# A nanobody on the surface of ribosome-binding factor A

The surface we are looking at combines a helix carrying a tyrosine, the loop that follows it, and a strand with backbone available for hydrogen bonding. Nearby lies a helix from the C-terminal end of the chain. This is our target, ribosome-binding factor A from an Elusimicrobiota bacterium, and our binder is a nanobody.

Here is the target: MLSNCREIMKTSPYTRAQRIKSLLHREIAKLLYSMKDPRATNVTITEVKLSADLRDATVYYTVYDKNSLEQVKQMFESSKGYIRSKIAEKLALKHAIQLHFVFDKFLERSTNVLFILDKIKNEKDKR

And here is the starting nanobody: QVQLQESGGGLVQAGGSLRLSCAASGHTSSIYFMGWFRQAPGKEREFVGAIAWRKGHASYADSVKDRFTISRDNAKNTVYLEMNNLKPEDTAVYYCAATDRVGVPIYLPRNYKYWGQGTQVTVSS

Modelled complex:
């Protein structure tokens, strides 16, 4: 199988950035699930933003149970280095991408509005 | 592929209890979460709860979280929904579902690839 990193570098910068975002999203989500820390198991990753030089990634997340938010923040603070190291191994990059984990307050507000609208309109599909 | 079969539905009086089972077969090693959903006549499919397949941590919808418990028996590839203090509004067809995706909202039916055929739960007042 061709290396995703090698193939990404041969395409346009836009396409390479999109492939790296998708790869980060997937591999971080899989790593969080595999971690023994129970605070990591059910984290939704809503968006990954890359810096222009591809050295920094902002990973936006949310949680289903708002009461667990502080515990999840603490998990990210204590595990950020471990996560960065494991992701660097998986991606086989020459330099590790610095990861910044940010709670997605915008999705939380949008989810609340969608719940209200869904009650009124009786819509089935939610993200 | 994964096949799911629910069982344990039936008629129960308000305040009563039922235990639903969902047996999974096929490529069950690909499963990350098992979810329970329910659908009353004329209503949308509603999230009940979900359990991490290998880790056993469960999450619940607010409407059921003090009354329902999700557990798993990975040796039997089966998850359970224990429903206590049942109310007439719990009347619905209950579905189990499985997803091979992580990092996505577990409460959205569209994120689940595999579905059982459902089992009817009827709670009389």
């Amino acid at each position: 199988m061709l290396s995703n990193c090698r193939e990404i570098m041969k395409t346009s910068p836009y396409t390479r950035a999109q492939r790296i975002k998708s790869l980060l999203h997937r591999e971080i989500a899989k790593l969080l699930y595999s971690m023994k820390d129970p605070r990591a198991t059910n984290v939704t990753i809503t968006e990954v933003k890359l810096s222009a030089d591809l050295r920094d990634a902002t990973v936006y997340y949310t949680v289903y149970d708002k009461n667990s938010l502080e515990q999840v923040k603490q998990m990210f603070e204590s595990s950020k280095g471990y996560i960065r190291s494991k992701i660097a191994e998986k991606l086989a990059l020459k330099h590790a991408i610095q990861l910044h984990f940010v709670f997605d307050k915008f999705l939380e507000r949008s989810t609340n509005v969608l719940f209200i609208l869904d009650k009124i309109k009786n819509e089935k599909d939610k993200r | 592929q994964v096949q799911l079969q629910e069982s344990g539905g039936g008629l129960v009086q308000a305040g009563g209890s039922l235990r639903l089972s969902c047996a999974a077969s096929g490529h069950t090693s690909s499963i990350y979460f098992m979810g329970w959903f329910r659908q009353a006549p004329g209503k949308e499919r509603e999230f009940v709860g979900a359990i991490a397949w290998r880790k056993g941590h469960a999450s619940y919808a607010d409407s059921v979280k003090d009354r329902f418990t999700i557990s798993r028996d990975n040796a039997k590839n089966t998850v359970y929904l224990e429903m206590n203090n049942l109310k007439p509004e719990d009347t619905a067809v209950y579905y189990c579902a499985a997803t091979d995706r992580v990092g996505v909202p577990i409460y959205l039916p569209r994120n689940y690839k595999y579905w059982g055929q459902g089992t009817q739960v009827t709670v009389s007042s």

All structures and binding effects here are computed, and only experiments could confirm them. Residues are numbered sequentially along each chain, without an antibody numbering scheme.

At the start, the nanobody's binding loops, CDR1, CDR2 and CDR3, all meet target Y33, and CDR3 also runs along the strand at target T44 and I45. Each round applies one or two swaps to the current lead, the best design so far.

## The strand and the tyrosine

We begin in CDR3 with P105S, which ranks worse. The proline rests against target T44, whereas serine hardly reaches it. The ring probably supplies both a contact surface and a restraint on the loop's shape. We keep the proline.

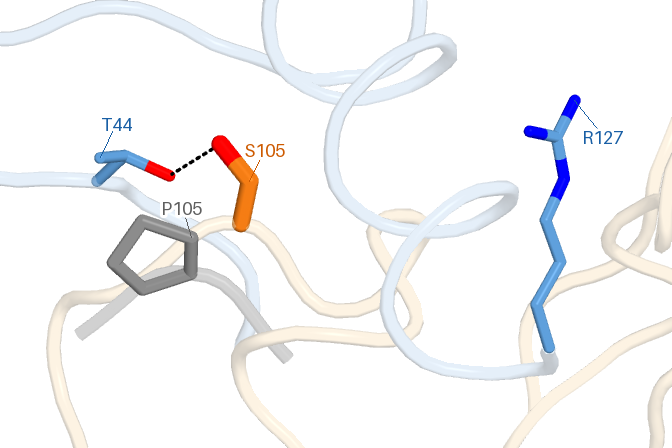
P105S beside target T44 and R127, with the old side chain in gray, the new one in orange and target residues in blue. Here and below, any dashes link polar atoms that lie close in one sampled model; a bond that most other predictions lack is treated as absent in the text.

Next comes Y32V/I106L, and predicted affinity falls sharply. In the current lead, binder Y32 lies against target Y33 and shares a backbone hydrogen bond with it, while binder I106 touches target N42. The variant cannot be placed reliably on the target, so we have no new contacts to read and cannot divide the blame. Neither swap is kept.

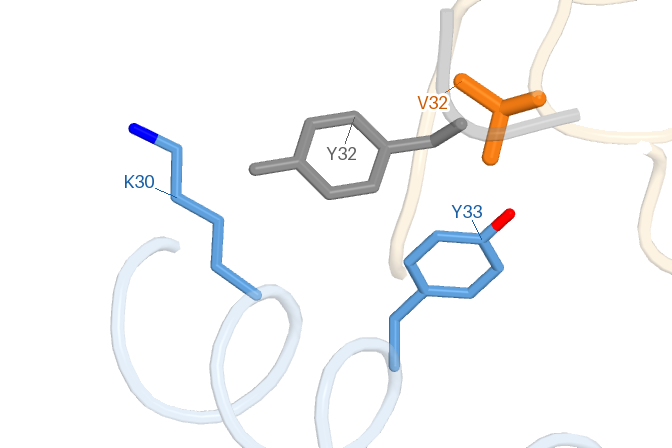
The Y32V swap, with target K30 and Y33.

V104I/I106V is predicted to diminish binding. Binder position 104 goes from grazing target T44 to making a backbone hydrogen bond with it, but the shorter valine at 106 loses its hold on target N42. That loss may outweigh the gain, although the swaps are not tested separately. Both are dropped.

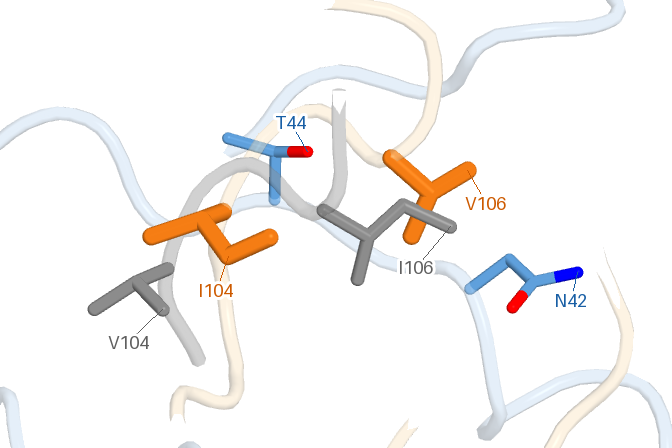
V104I/I106V alongside target N42 and T44.

With G103H, the design ranks far worse. The glycine's backbone hydrogen-bonds directly to the backbone of target I45, and with histidine no dependable binding arrangement emerges. Glycine can approach closely and adopt backbone angles that other residues find difficult, and either property could matter here. It stays.

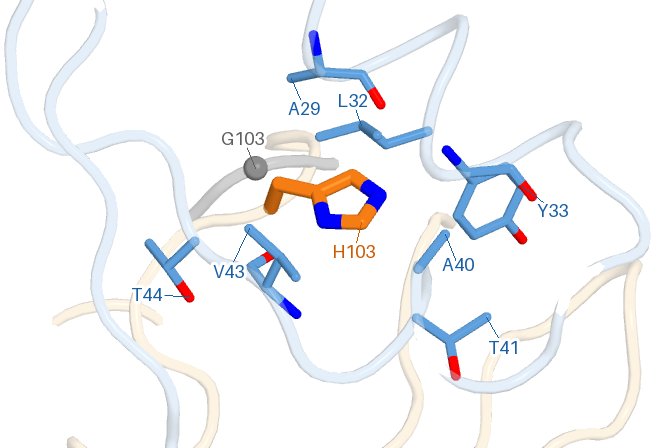
G103H among target residues including A29, Y33, V43 and T44.

Now take Y32G on its own: predicted affinity falls. The backbone hydrogen bond to target Y33 survives, but the ring's contact is gone, suggesting that the side chain itself contributes. Elsewhere, binder F33 takes over from binder I106 at target N42, and binder R110 gains a salt bridge to target D118. These gains apparently do not compensate, and the starting design remains the current lead.

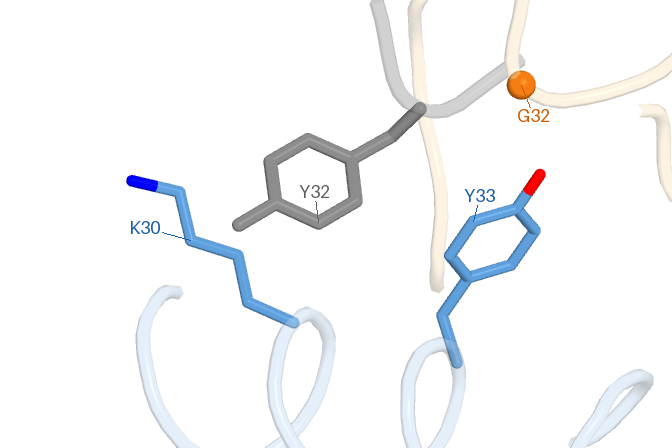
Y32G next to target K30 and Y33.

## The C-terminal helix and the binding loops

N111T, in CDR3, is predicted to boost binding. The asparagine has no consistent partner, and the threonine only brushes target L114, which explains little. However, the nanobody shifts on the target: binder R110 forms a salt bridge with target D118, while binder F33 leaves target T41. The benefit may come from this repositioning. We carry T111 forward.

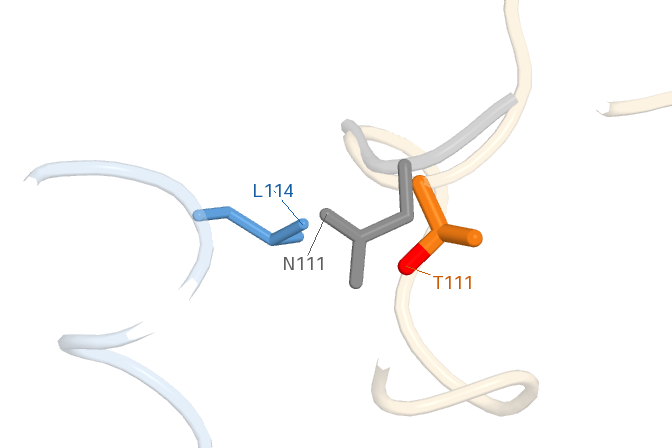
N111T near target L114, with the old binder laid onto the new pose.

The next round brings R54K/R101L, and predicted affinity rises. At binder position 54, lysine keeps the backbone hydrogen bond to target Y33, though in this model it lacks the arginine's close packing. At binder position 101, a salt bridge to target D118 gives way to leucine lying against target K121. Binder D100 also gains contact and a backbone hydrogen bond with target K124, and binder V104 reaches target L117.

A lysine has a long hydrocarbon stem, so it can be a good neighbour for leucine. CDR3 may fit this helix better as a result, but the credit belongs to the pair of swaps, and both enter the current lead.

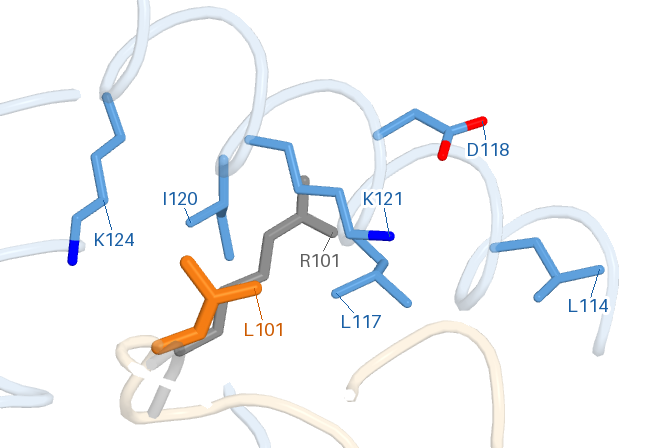
R101L with target residues including L117, D118, K121 and K124.

G103L ranks far worse. As with histidine, a glycine bonded to the backbone of target I45 is replaced, and the variant finds no trustworthy placement. Two chemically different side chains give the same result, which points toward a problem of space or backbone shape. We keep glycine.

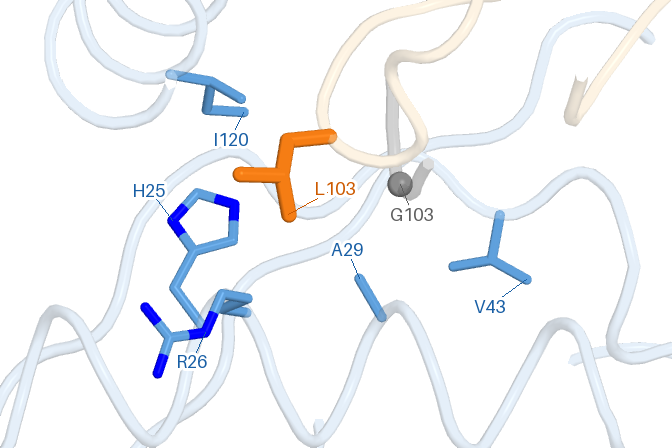
G103L laid onto the earlier design's pose, with target H25, R26, A29, V43 and I120.

H57W/R110E leaves predicted affinity essentially unchanged. Binder H57 touches target P38, and tryptophan extends that contact to target K36 and D37. Glutamate at binder position 110 retains contact with target L114 and the backbone hydrogen bond to target K121, but loses target L117. The swaps might cancel, or each might matter little. The current lead stands.

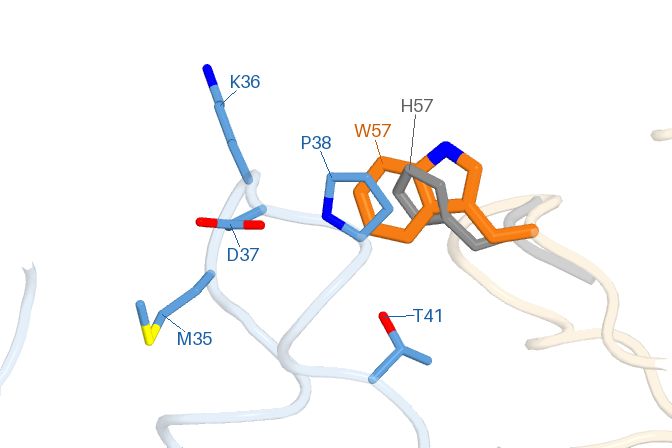
H57W by target M35, K36, D37, P38 and T41.

P105D is predicted to diminish binding greatly. In the current lead, the proline sits against target V113. Aspartate instead hydrogen-bonds to target T44, while binder D100 and L101 lose their contacts with target K124 and K121. Together with the serine result, this suggests that the nonpolar ring holds CDR3 in a useful shape, for which a new hydrogen bond is no substitute. Proline stays.

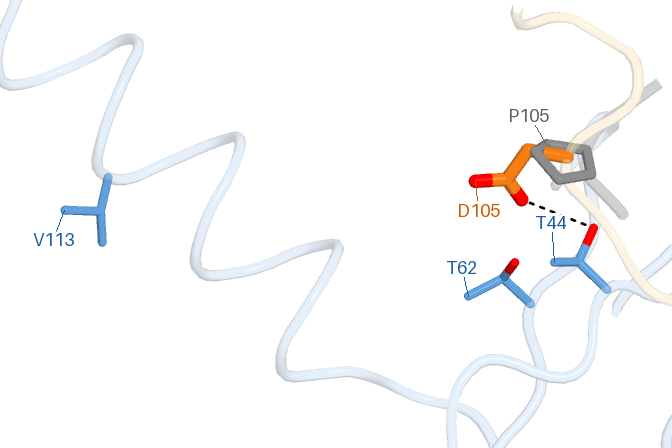
P105D with target T44, T62 and V113.

R110K ranks about the same. Lysine keeps the backbone hydrogen bond to target K121 and gives up the arginine's contacts with target L114 and L117. Those contacts seem to add little, and the current lead keeps its arginine.

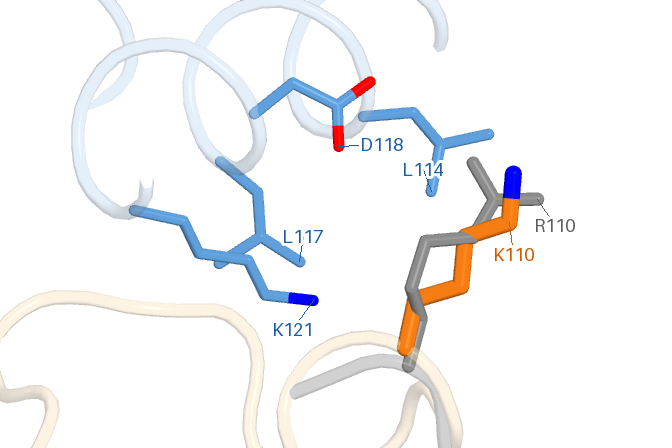
R110K beside target L114, L117, D118 and K121.

## The tyrosine and the loop beyond it

In CDR2, K55W ranks better. The lysine lies against target Y33 and hydrogen-bonds to the backbone of target M35. Tryptophan touches both Y33 and K36 on the target, and its hydrogen bond goes to the backbone of target Y33. Binder H57 also gains contact with target K36 and D37. A broad ring carrying a hydrogen-bond donor plausibly suits this junction of helix and loop. W55 joins the current lead.

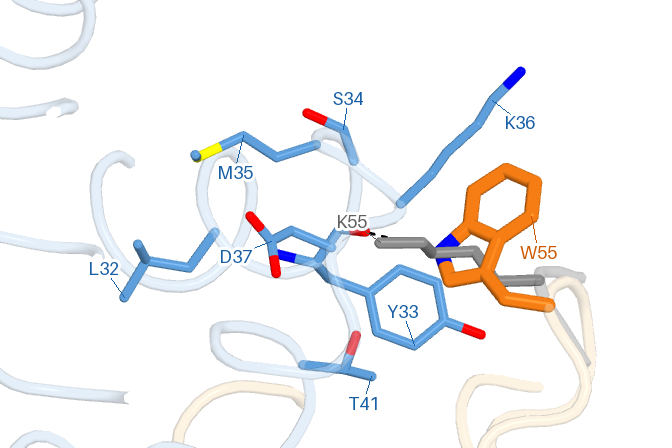
K55W among target residues including Y33, M35, K36 and D37.

With F33L, in the binder's CDR1, predicted affinity falls steeply. Phenylalanine contacts target Y33 and T41, while leucine makes no lasting contact with the target. Being hydrophobic is apparently not enough, and the ring's reach and flat shape probably matter. We retain phenylalanine.

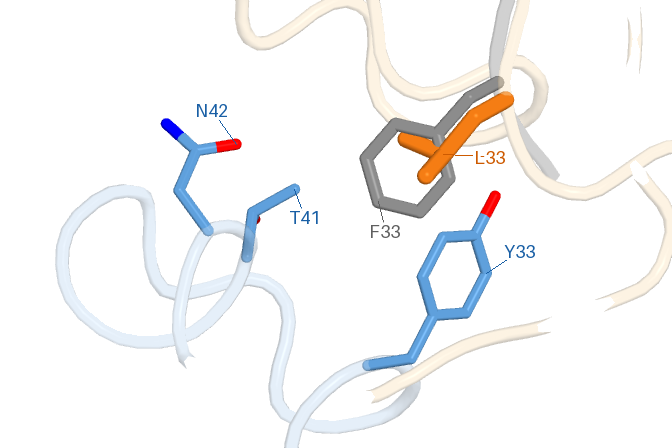
Binder swap F33L with target Y33, T41 and N42.

W55E ranks far worse. Glutamate only skims target Y33 and K36, and the tryptophan's hydrogen bond disappears. Its neighbours suffer too: binder K54 loses the packing it has against target Y33 in the current lead, and binder H57 leaves target K36 and D37. Unlike lysine or tryptophan, charged glutamate cannot donate a hydrogen bond to a backbone carbonyl, and it offers less nonpolar surface, which may explain the drop. Tryptophan stays.

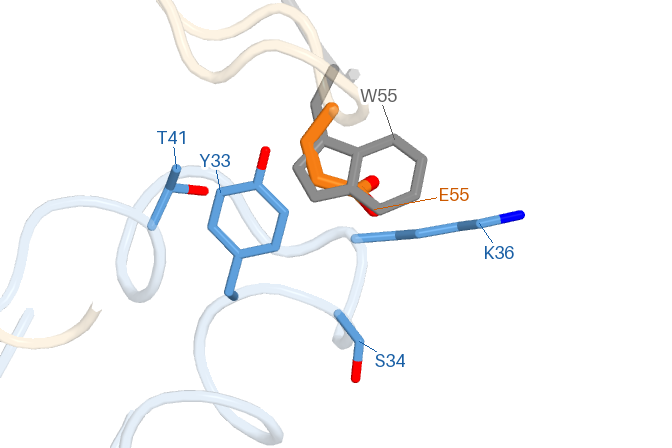
W55E near target Y33, S34, K36 and T41.

A52L is predicted to diminish binding substantially. Alanine touches target Y33, and leucine keeps that contact while adding target T41. But binder F33 loses its contact with T41, and binder H57, although now resting against that threonine, loses its hydrogen bond to it and its contact with target D37. The larger side chain seems to crowd out useful interactions, so we keep alanine.

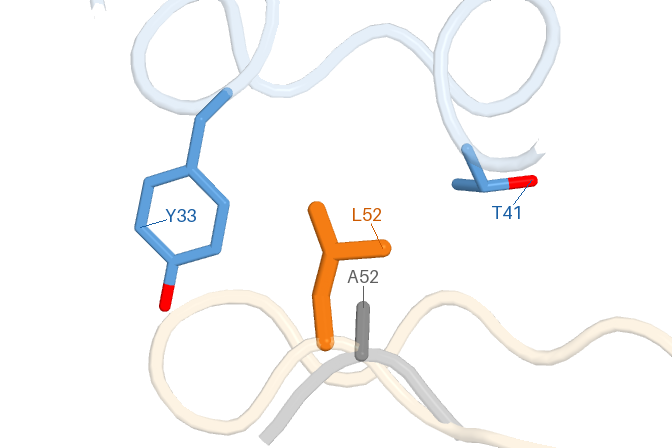
A52L beside target Y33 and T41.

## The whole interface

The best design overall carries R54K/K55W/R101L/N111T. It ranks far better than the start, and its interface is predicted with confidence.

Its sequence is: QVQLQESGGGLVQAGGSLRLSCAASGHTSSIYFMGWFRQAPGKEREFVGAIAWKWGHASYADSVKDRFTISRDNAKNTVYLEMNNLKPEDTAVYYCAATDLVGVPIYLPRTYKYWGQGTQVTVSS

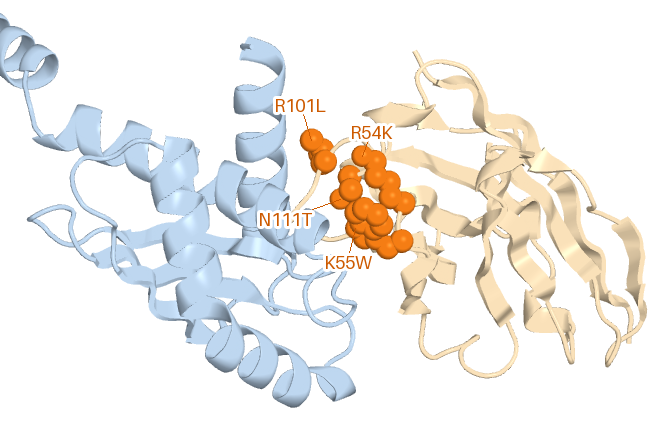
The final complex, with the target in pale blue, the binder in pale orange and side chains that differ from the start as orange spheres.

So what does this target want? Around target Y33, the predictions favor aromatic side chains at binder positions 32, 33 and 55, with a small alanine at 52 leaving room for binder H57 to hydrogen-bond to target T41. Along the strand, they favor glycine at binder position 103 and proline at 105. Isoleucine at 106 looks worth keeping, although it is only ever changed alongside another residue.

Against the C-terminal helix, the predictions favor threonine at binder position 111 and leucine at 101, the latter supported only in combination with lysine at 54. Binder position 110 accepts arginine or lysine about equally.

The swaps to avoid are those that add bulk at binder positions 52 or 103, remove the rings at 32 or 33, put a small polar residue at 105, or place an acid at 55. In these predictions, a new contact is worth little if it costs the neighbouring residues theirs.